The target is a MaoC-like domain-containing protein from Pseudomonadota.

Target sequence: MDTRYLDDLQPGERFCTGGVTLTEAEIIDFAWRYDPQPFHLDTGAAEQSPYGGLIASGFQSLALCFRLFIQTGVLAQSSLGSPGIDELRWLAPVRPGDTLHCEVEVLETRPSSSKPDRGIARLRYAALNQRGETVMTFVIAHLLRRRMG

Starting nanobody (each chain is numbered sequentially): QVQLQESGGGLVQAGGSLRLSCTTSGFDRYGSAMSWFRQAPGEEREFVGAIFWSSGSTDYADSVKGRFTISRDNAKNTFYLQMNSLKTEDTAVYYCAKAKKGYVSRRAESYDYWGQGTQVTVSS

Here is the predicted structure of the unmutated complex.
């Protein structure tokens, strides 16, 4: 898939990624590194928690959803980063064996008033599990290059 | 190998209804999406609408919004385009299309697999 520059994106355009299955080992490994709460890394403690079993860190789900979109190549040569993430919501737990995929919608695009070679695209992300349930949503304002010519 | 086959086209009077079907052999359960396009003589292919398989979420061109509905039947690996309140300007060959990587865009050049098309003719 060829890169999309700012000029190539239109509000209402949507992208849908392939899926990735999360394993228990991956969940525990991420938790030890970045989010060592008992319900993310200790199956016994997780069973006694309100979740009733091991769940992935919400930060892991965020990283995976973004990775799935990046792997599409849509932003491969146009991305100049982002100032942040807006409206992040973790809506449902993600468990070992769940398969996540991502749907991404272009909300708006606008050129930079101060730099003619770039602008902002606001993209809404939704991560869904194998049952079609939305487990997480967020918005990123992406700084993107324009097609110069 | 992904194969797409449209059916259900025909001749219909203005104001009438018609339902098109698109059957696929290469269905990807996650991240699958399907789009409908149409092409009138001498024109380029025009986006009609799309559906995401997992969520059932849809998108429609402004010219068909409120008149056309896209749906799916998981058991039959089939997508449908229900066309109501048909107008003579809806006359075209209708195609279903799929991208390799679960991509949905209003731009026809974004799609890798196309059906052979089915003719819809709306008489006044």
């Amino acid at each position: 898939m060829d890169t999309r520059y700012l000029d190539d994106l239109q509000p209402g355009e949507r992208f849908c990624t392939g899926g990735v299955t999360l394993t228990e080992a991956e969940i525990i490994d991420f938790a030890w590194r970045y989010d060592p709460q008992p319900f993310h890394l200790d199956t016994g403690a997780a069973e006694q928690s309100p979740y009733g079993g091991l769940i992935a860190s919400g930060f892991q789900s965020l990283a995976l959803c973004f990775r799935l979109f990046i792997q599409t190549g849509v932003l491969a040569q146009s991305s100049l980063g982002s100032p942040g993430i807006d409206e992040l919501r973790w809506l449902a737990p993600v468990r070992p064996g769940d398969t996540l995929h991502c749907e991404v919608e272009v909300l708006e695009t606008r050129p930079s008033s101060s730099k003619p070679d770039r602008g902002i695209a606001r993209l809404r992300y939704a991560a869904l599990n194998q049952r079609g349930e939305t487990v997480m949503t967020f918005v990123i304002a992406h700084l993107l290059r324009r097609r110069m010519g | 190998q992904v194969q797409l086959q449209e059916s259900g086209g025909g001749l219909v009077q203005a104001g009438g209804s018609l339902r098109l079907s698109c059957t696929t052999s290469g269905f990807d359960r996650y991240g699958s999406a399907m789009s409908w396009f149409r092409q009138a003589p001498g024109e380029e292919r025009e986006f009609v609408g799309a559906i995401f398989w997992s969520s059932g979420s849809t998108d429609y061109a402004d010219s068909v919004k409120g008149r056309f509905t896209i749906s799916r039947d998981n058991a039959k690996n089939t997508f449908y385009l229900q066309m109501n309140s048909l107008k003579t300007e809806d006359t075209a060959v209708y195609y279903c299309a799929k991208a390799k990587k679960g991509y949905v865009s209003r731009r026809a050049e974004s799609y890798d697999y196309w059906g052979q098309g089915t003719q819809v003719t709306v008489s006044s």

Every structure and binding outcome here is computed, not measured.

## Mutant 1

What does V104I/S105P do in the nanobody's CDR3 loop?

It is predicted to be harmful. In the starting design, binder V104 forms a backbone hydrogen bond with target R14, and binder S105 hydrogen-bonds to target E13. The mutant cannot be placed reliably. Proline lacks serine's hydroxyl and restricts the backbone, a plausible cause, though neither substitution is isolated. The starting design remains the current lead.

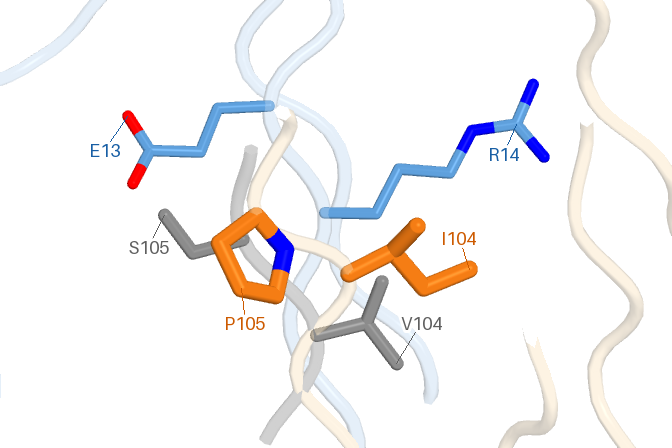
V104I/S105P near target E13 and R14, with old side chains gray, new ones orange and target residues blue. The close-ups each come from a single predicted structure, whose polar contacts are dashed; the discussion ignores those that don't recur across predictions.

## Mutant 2

How does G102F/Y103R/V104I fare?

This set is also predicted to be harmful. In the current lead, binder G102 and V104 pair with the backbone of target C16 and R14, while binder Y103 rests against target M1 and F15. No dependable complex emerges, so the substitutions' effects cannot be separated.

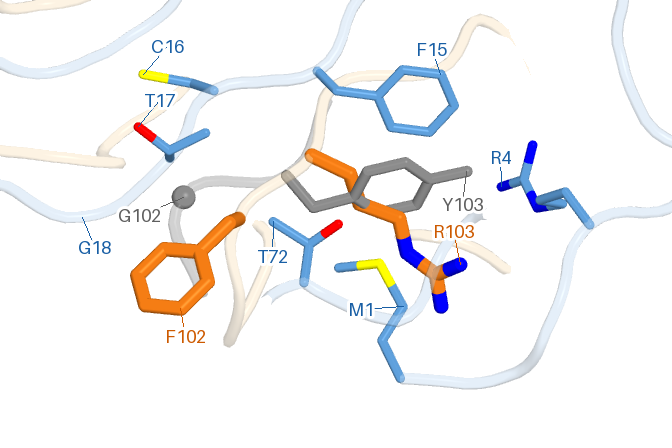
G102F/Y103R near target M1, F15 and C16.

## Mutant 3

What follows from M34L/Y103I/R107K?

The combination is predicted to be harmful. Binder M34 has no stable target contact, Y103 meets target M1 and F15, and R107 lies near the similarly charged target R4. Lysine keeps that positive charge and isoleucine removes an aromatic ring, but the mutant's placement is too uncertain to show which matters.

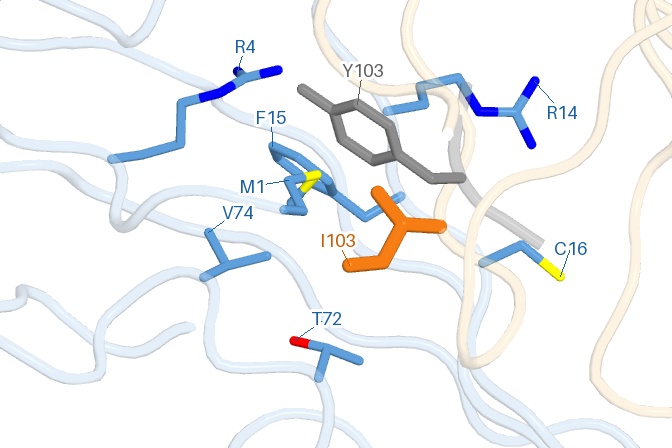
Y103I near target M1, F15, T72 and V74.

## Mutant 4

Does V104I/S105G/R107K help or hurt?

It is predicted to be harmful, with no reliable binding arrangement. Glycine removes the binder side chain that meets target E13 and makes the loop more flexible. Either effect could contribute, as could the other substitutions.

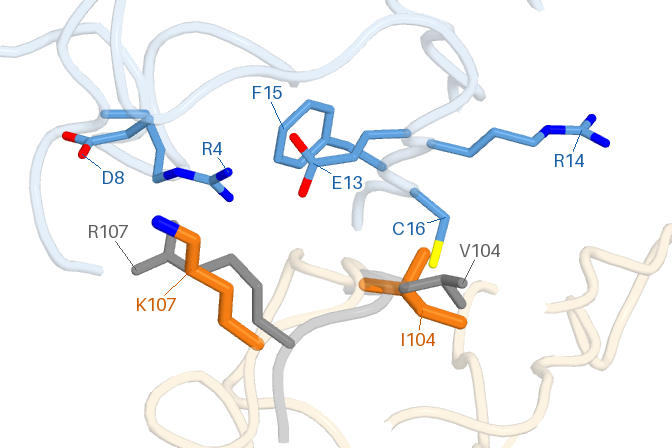
V104I/R107K near target R4, E13 and R14.

## Mutant 5

What does G102F do alone?

It is predicted to be harmful. Binder G102 hydrogen-bonds to target C16, backbone to backbone, whereas the mutant finds no convincing fit. Such a close approach probably leaves little room for a phenyl ring, or requires glycine's flexibility.

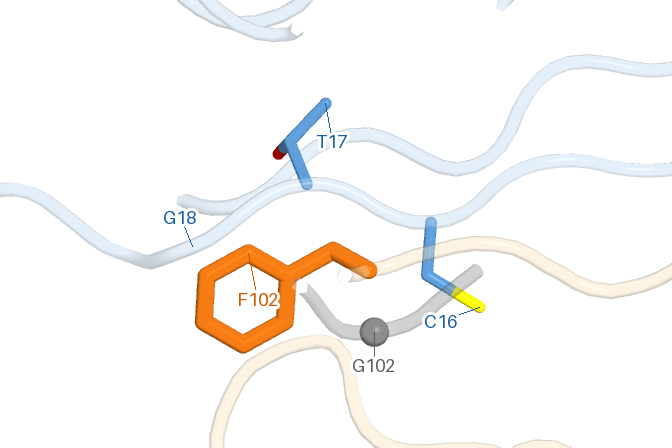
G102F near target C16, T17 and G18.

## Mutant 6

What is the effect of Y103L?

It is predicted to be very helpful. Tyrosine contacts target M1 and F15, while leucine nestles against target F15, T72 and V74, suggesting that a smaller aliphatic side chain better fits this largely nonpolar patch.

In the binder's CDR2, S57 trades its hydrogen bond to target R14 for packing, the T58 backbone bonds to that arginine, and D59 meets target E13. This mutant becomes the current lead.

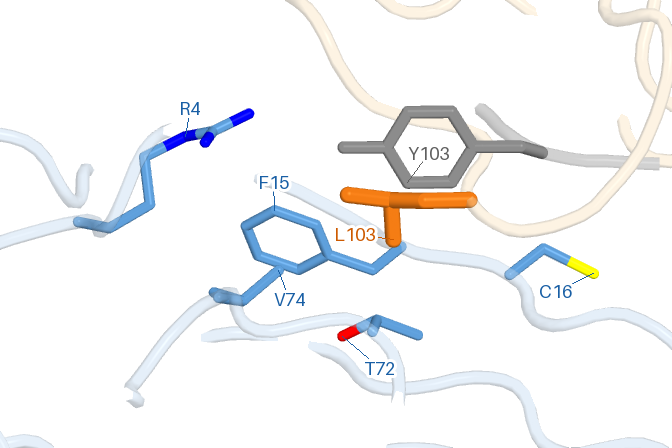
Y103L near target F15, T72 and V74, with the old binder laid onto the new pose.

## Mutant 7

How does L103I, an exchange of isomers, compare?

It is predicted to be very harmful. Leucine touches target F15, T72 and V74, but isoleucine holds no stable contact. Binder V104 also loses a backbone bond to target C16, and binder R107 a salt bridge to target D8, although binder S57 regains its bond to target R14. Branching next to the backbone probably spoils the fit.

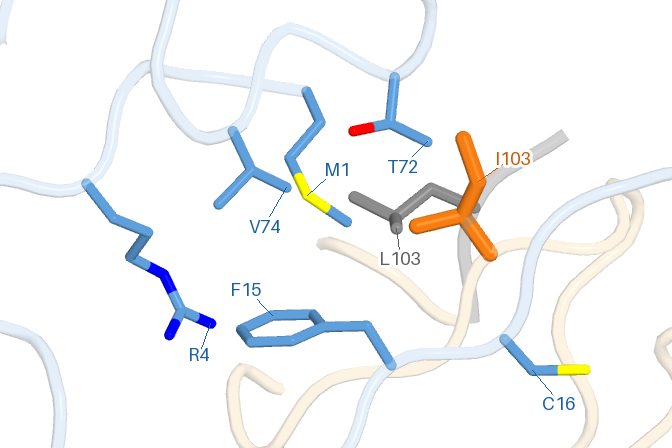
L103I near target F15, T72 and V74.

## Mutant 8

What happens with G31T/F52I/L103A?

These substitutions are predicted to be very harmful. In the current lead, binder G31 grazes target C16, T17 and H101, and binder F52 lies across target R14, F15, C16 and E103. The mutant has no trustworthy placement. Losing the binder's F52 ring and most of its L103 side chain probably strips away packing, though no single cause is established.

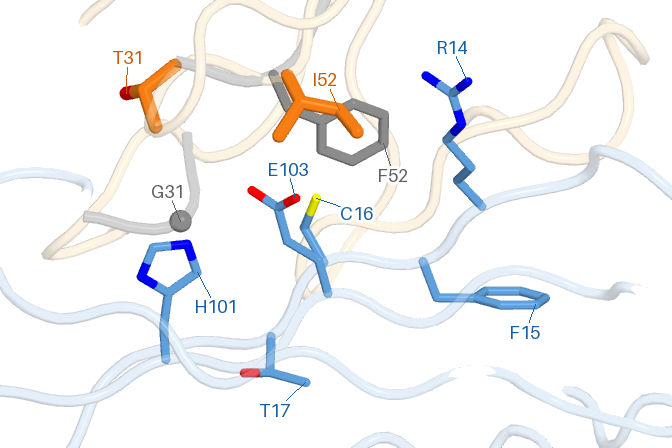
G31T/F52I near target R14, C16, H101 and E103.

## Mutant 9

How does K101I/S110K affect the complex?

The pair is predicted to be helpful. Neither original residue engages the target consistently. Now binder I101 lies against target D2 and F15, while binder K110 hydrogen-bonds to target Q10 and the D8 backbone and forms a salt bridge with target E13. Added packing and charge pairing may both contribute.

The binder shifts, bringing Y30 against target G18, G19 and H101 and losing the contacts that S57, T58 and D59 gained with Y103L. Both substitutions enter the current lead.

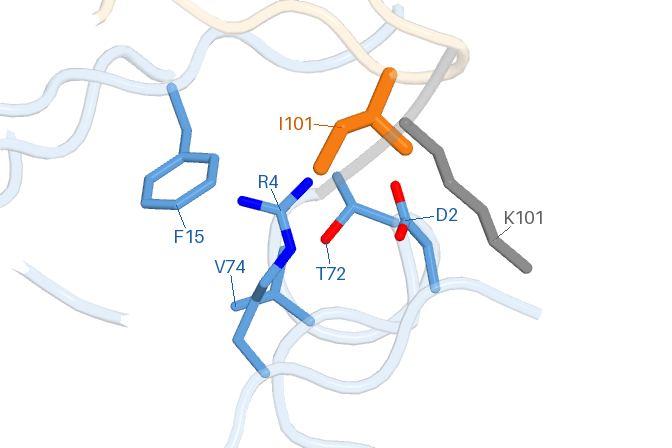
K101I near target D2 and F15, with the old binder laid onto the new pose.

## Mutant 10

What comes of A33R/V104L/R107Y?

The trio is predicted to be very harmful. Beforehand, binder A33 brushes target C16, V104 pairs with the target R14 backbone, and R107 leans on target Q10. Afterward, no credible complex is found. Arginine at position 33 might crowd the interface, but the other changes could equally be responsible.

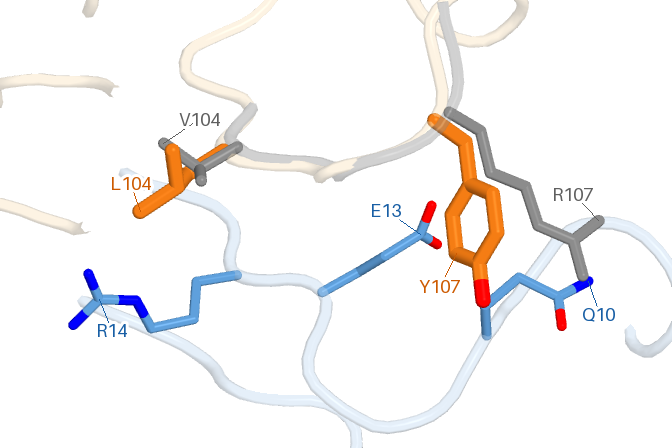
V104L/R107Y near target Q10, E13 and R14.

## Mutant 11

What does S32I do in CDR1?

It is predicted to be harmless, with no clear gain. Serine and isoleucine both only skim target C16, which may explain the tolerance, although binder K110 loses its hydrogen bond to target Q10. The current lead keeps S32.

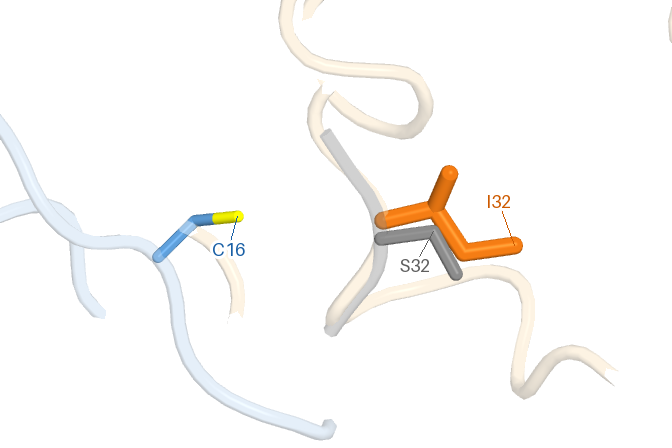
S32I beside target C16.

## Mutant 12

How does I101V/S105H turn out?

It is predicted to be very harmful. Valine shortens the binder side chain that reaches target D2 and F15, and histidine puts a ring where serine bonds to target E13. Lost packing or crowding could be responsible, but the new contacts cannot be modelled reliably.

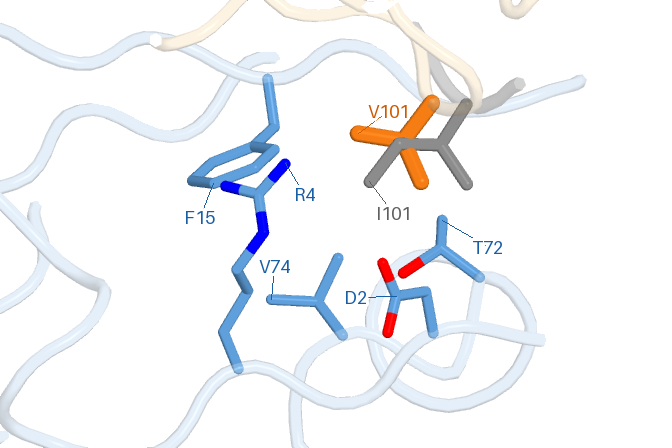
I101V near target D2 and F15.

## Mutant 13

What is the result of M34L/V104I/R106K?

Together they are predicted to be helpful, and all three join the current lead. Binder positions 34 and 106 lack stable target contacts before and after, and I104 keeps valine's backbone bond to target R14. Elsewhere, binder D59 gains a salt bridge with that arginine. The substituted residues' own contacts do not explain the gain, but V104I, present in earlier harmful mutants, is evidently acceptable here.

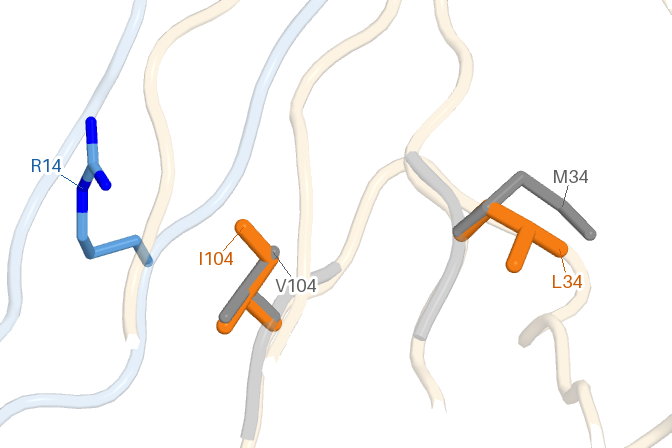
M34L/V104I shown with target R14.

## Mutant 14

What difference does K110N make?

It is predicted to be harmless, leaving the design about level. Lysine reaches target D8, Q10 and E13, whereas asparagine only hydrogen-bonds to E13. Binder R107 takes over the D8 backbone bond and E13 salt bridge, which may compensate. Binder S54 loses contact with target H101. The current lead retains K110.

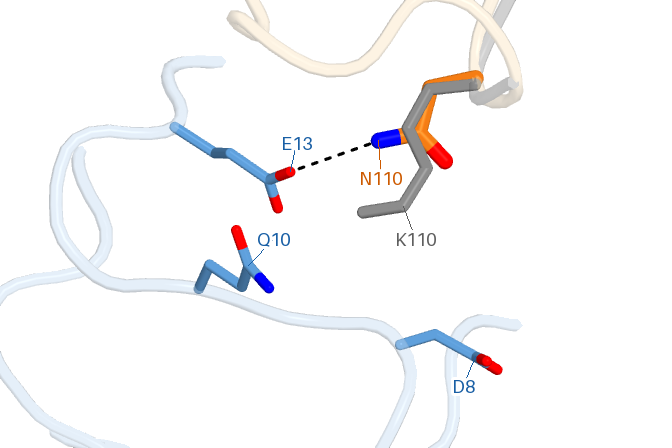
K110N near target D8, Q10 and E13.

## Mutant 15

How does I101V/S105K/R107L perform?

It is predicted to be very harmful. Binder I101, S105 and R107 meet target F15, E13 and Q10, respectively, and changing all three leaves no dependable fit. Lysine might be expected to attract E13, but any such attraction does not rescue this combination. The current lead stands.

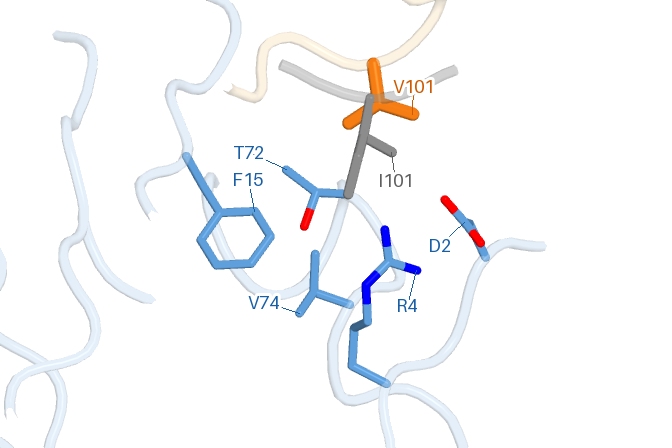
I101V near target F15, T72 and V74.

## What the target wants

The best design is mutant 13, which carries M34L/K101I/Y103L/V104I/R106K/S110K and is predicted to bind far better than the start.

Its sequence: QVQLQESGGGLVQAGGSLRLSCTTSGFDRYGSALSWFRQAPGEEREFVGAIFWSSGSTDYADSVKGRFTISRDNAKNTFYLQMNSLKTEDTAVYYCAKAKIGLISKRAEKYDYWGQGTQVTVSS

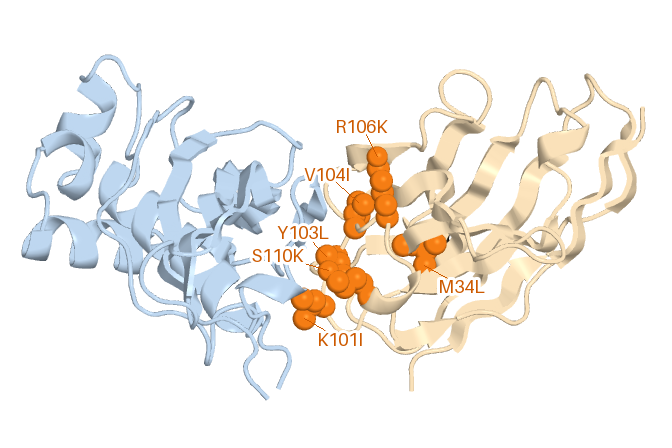
The final complex, with the target pale blue, the binder pale orange and side chains that differ from the start as orange spheres.

The predictions favor a CDR3 whose backbone pairs with target R14 and C16, with glycine at binder position 102 and valine or isoleucine at 104. Binder I101 and L103 supply nonpolar packing against target F15, and leucine at 103 has the clearest individual support.

Around this core, the favored design places binder S105 beside target E13, and a positive side chain near target D8, Q10 and E13. In CDR2, aromatic F52 covers the target strands, S55 hydrogen-bonds to target E103, and S57 and acidic D59 engage target R14, though none is tested alone.

The predictions argue against phenylalanine at binder position 102 and isoleucine at 103. Replacing S105 or shortening I101 also looks risky, although that evidence comes only from combined substitutions.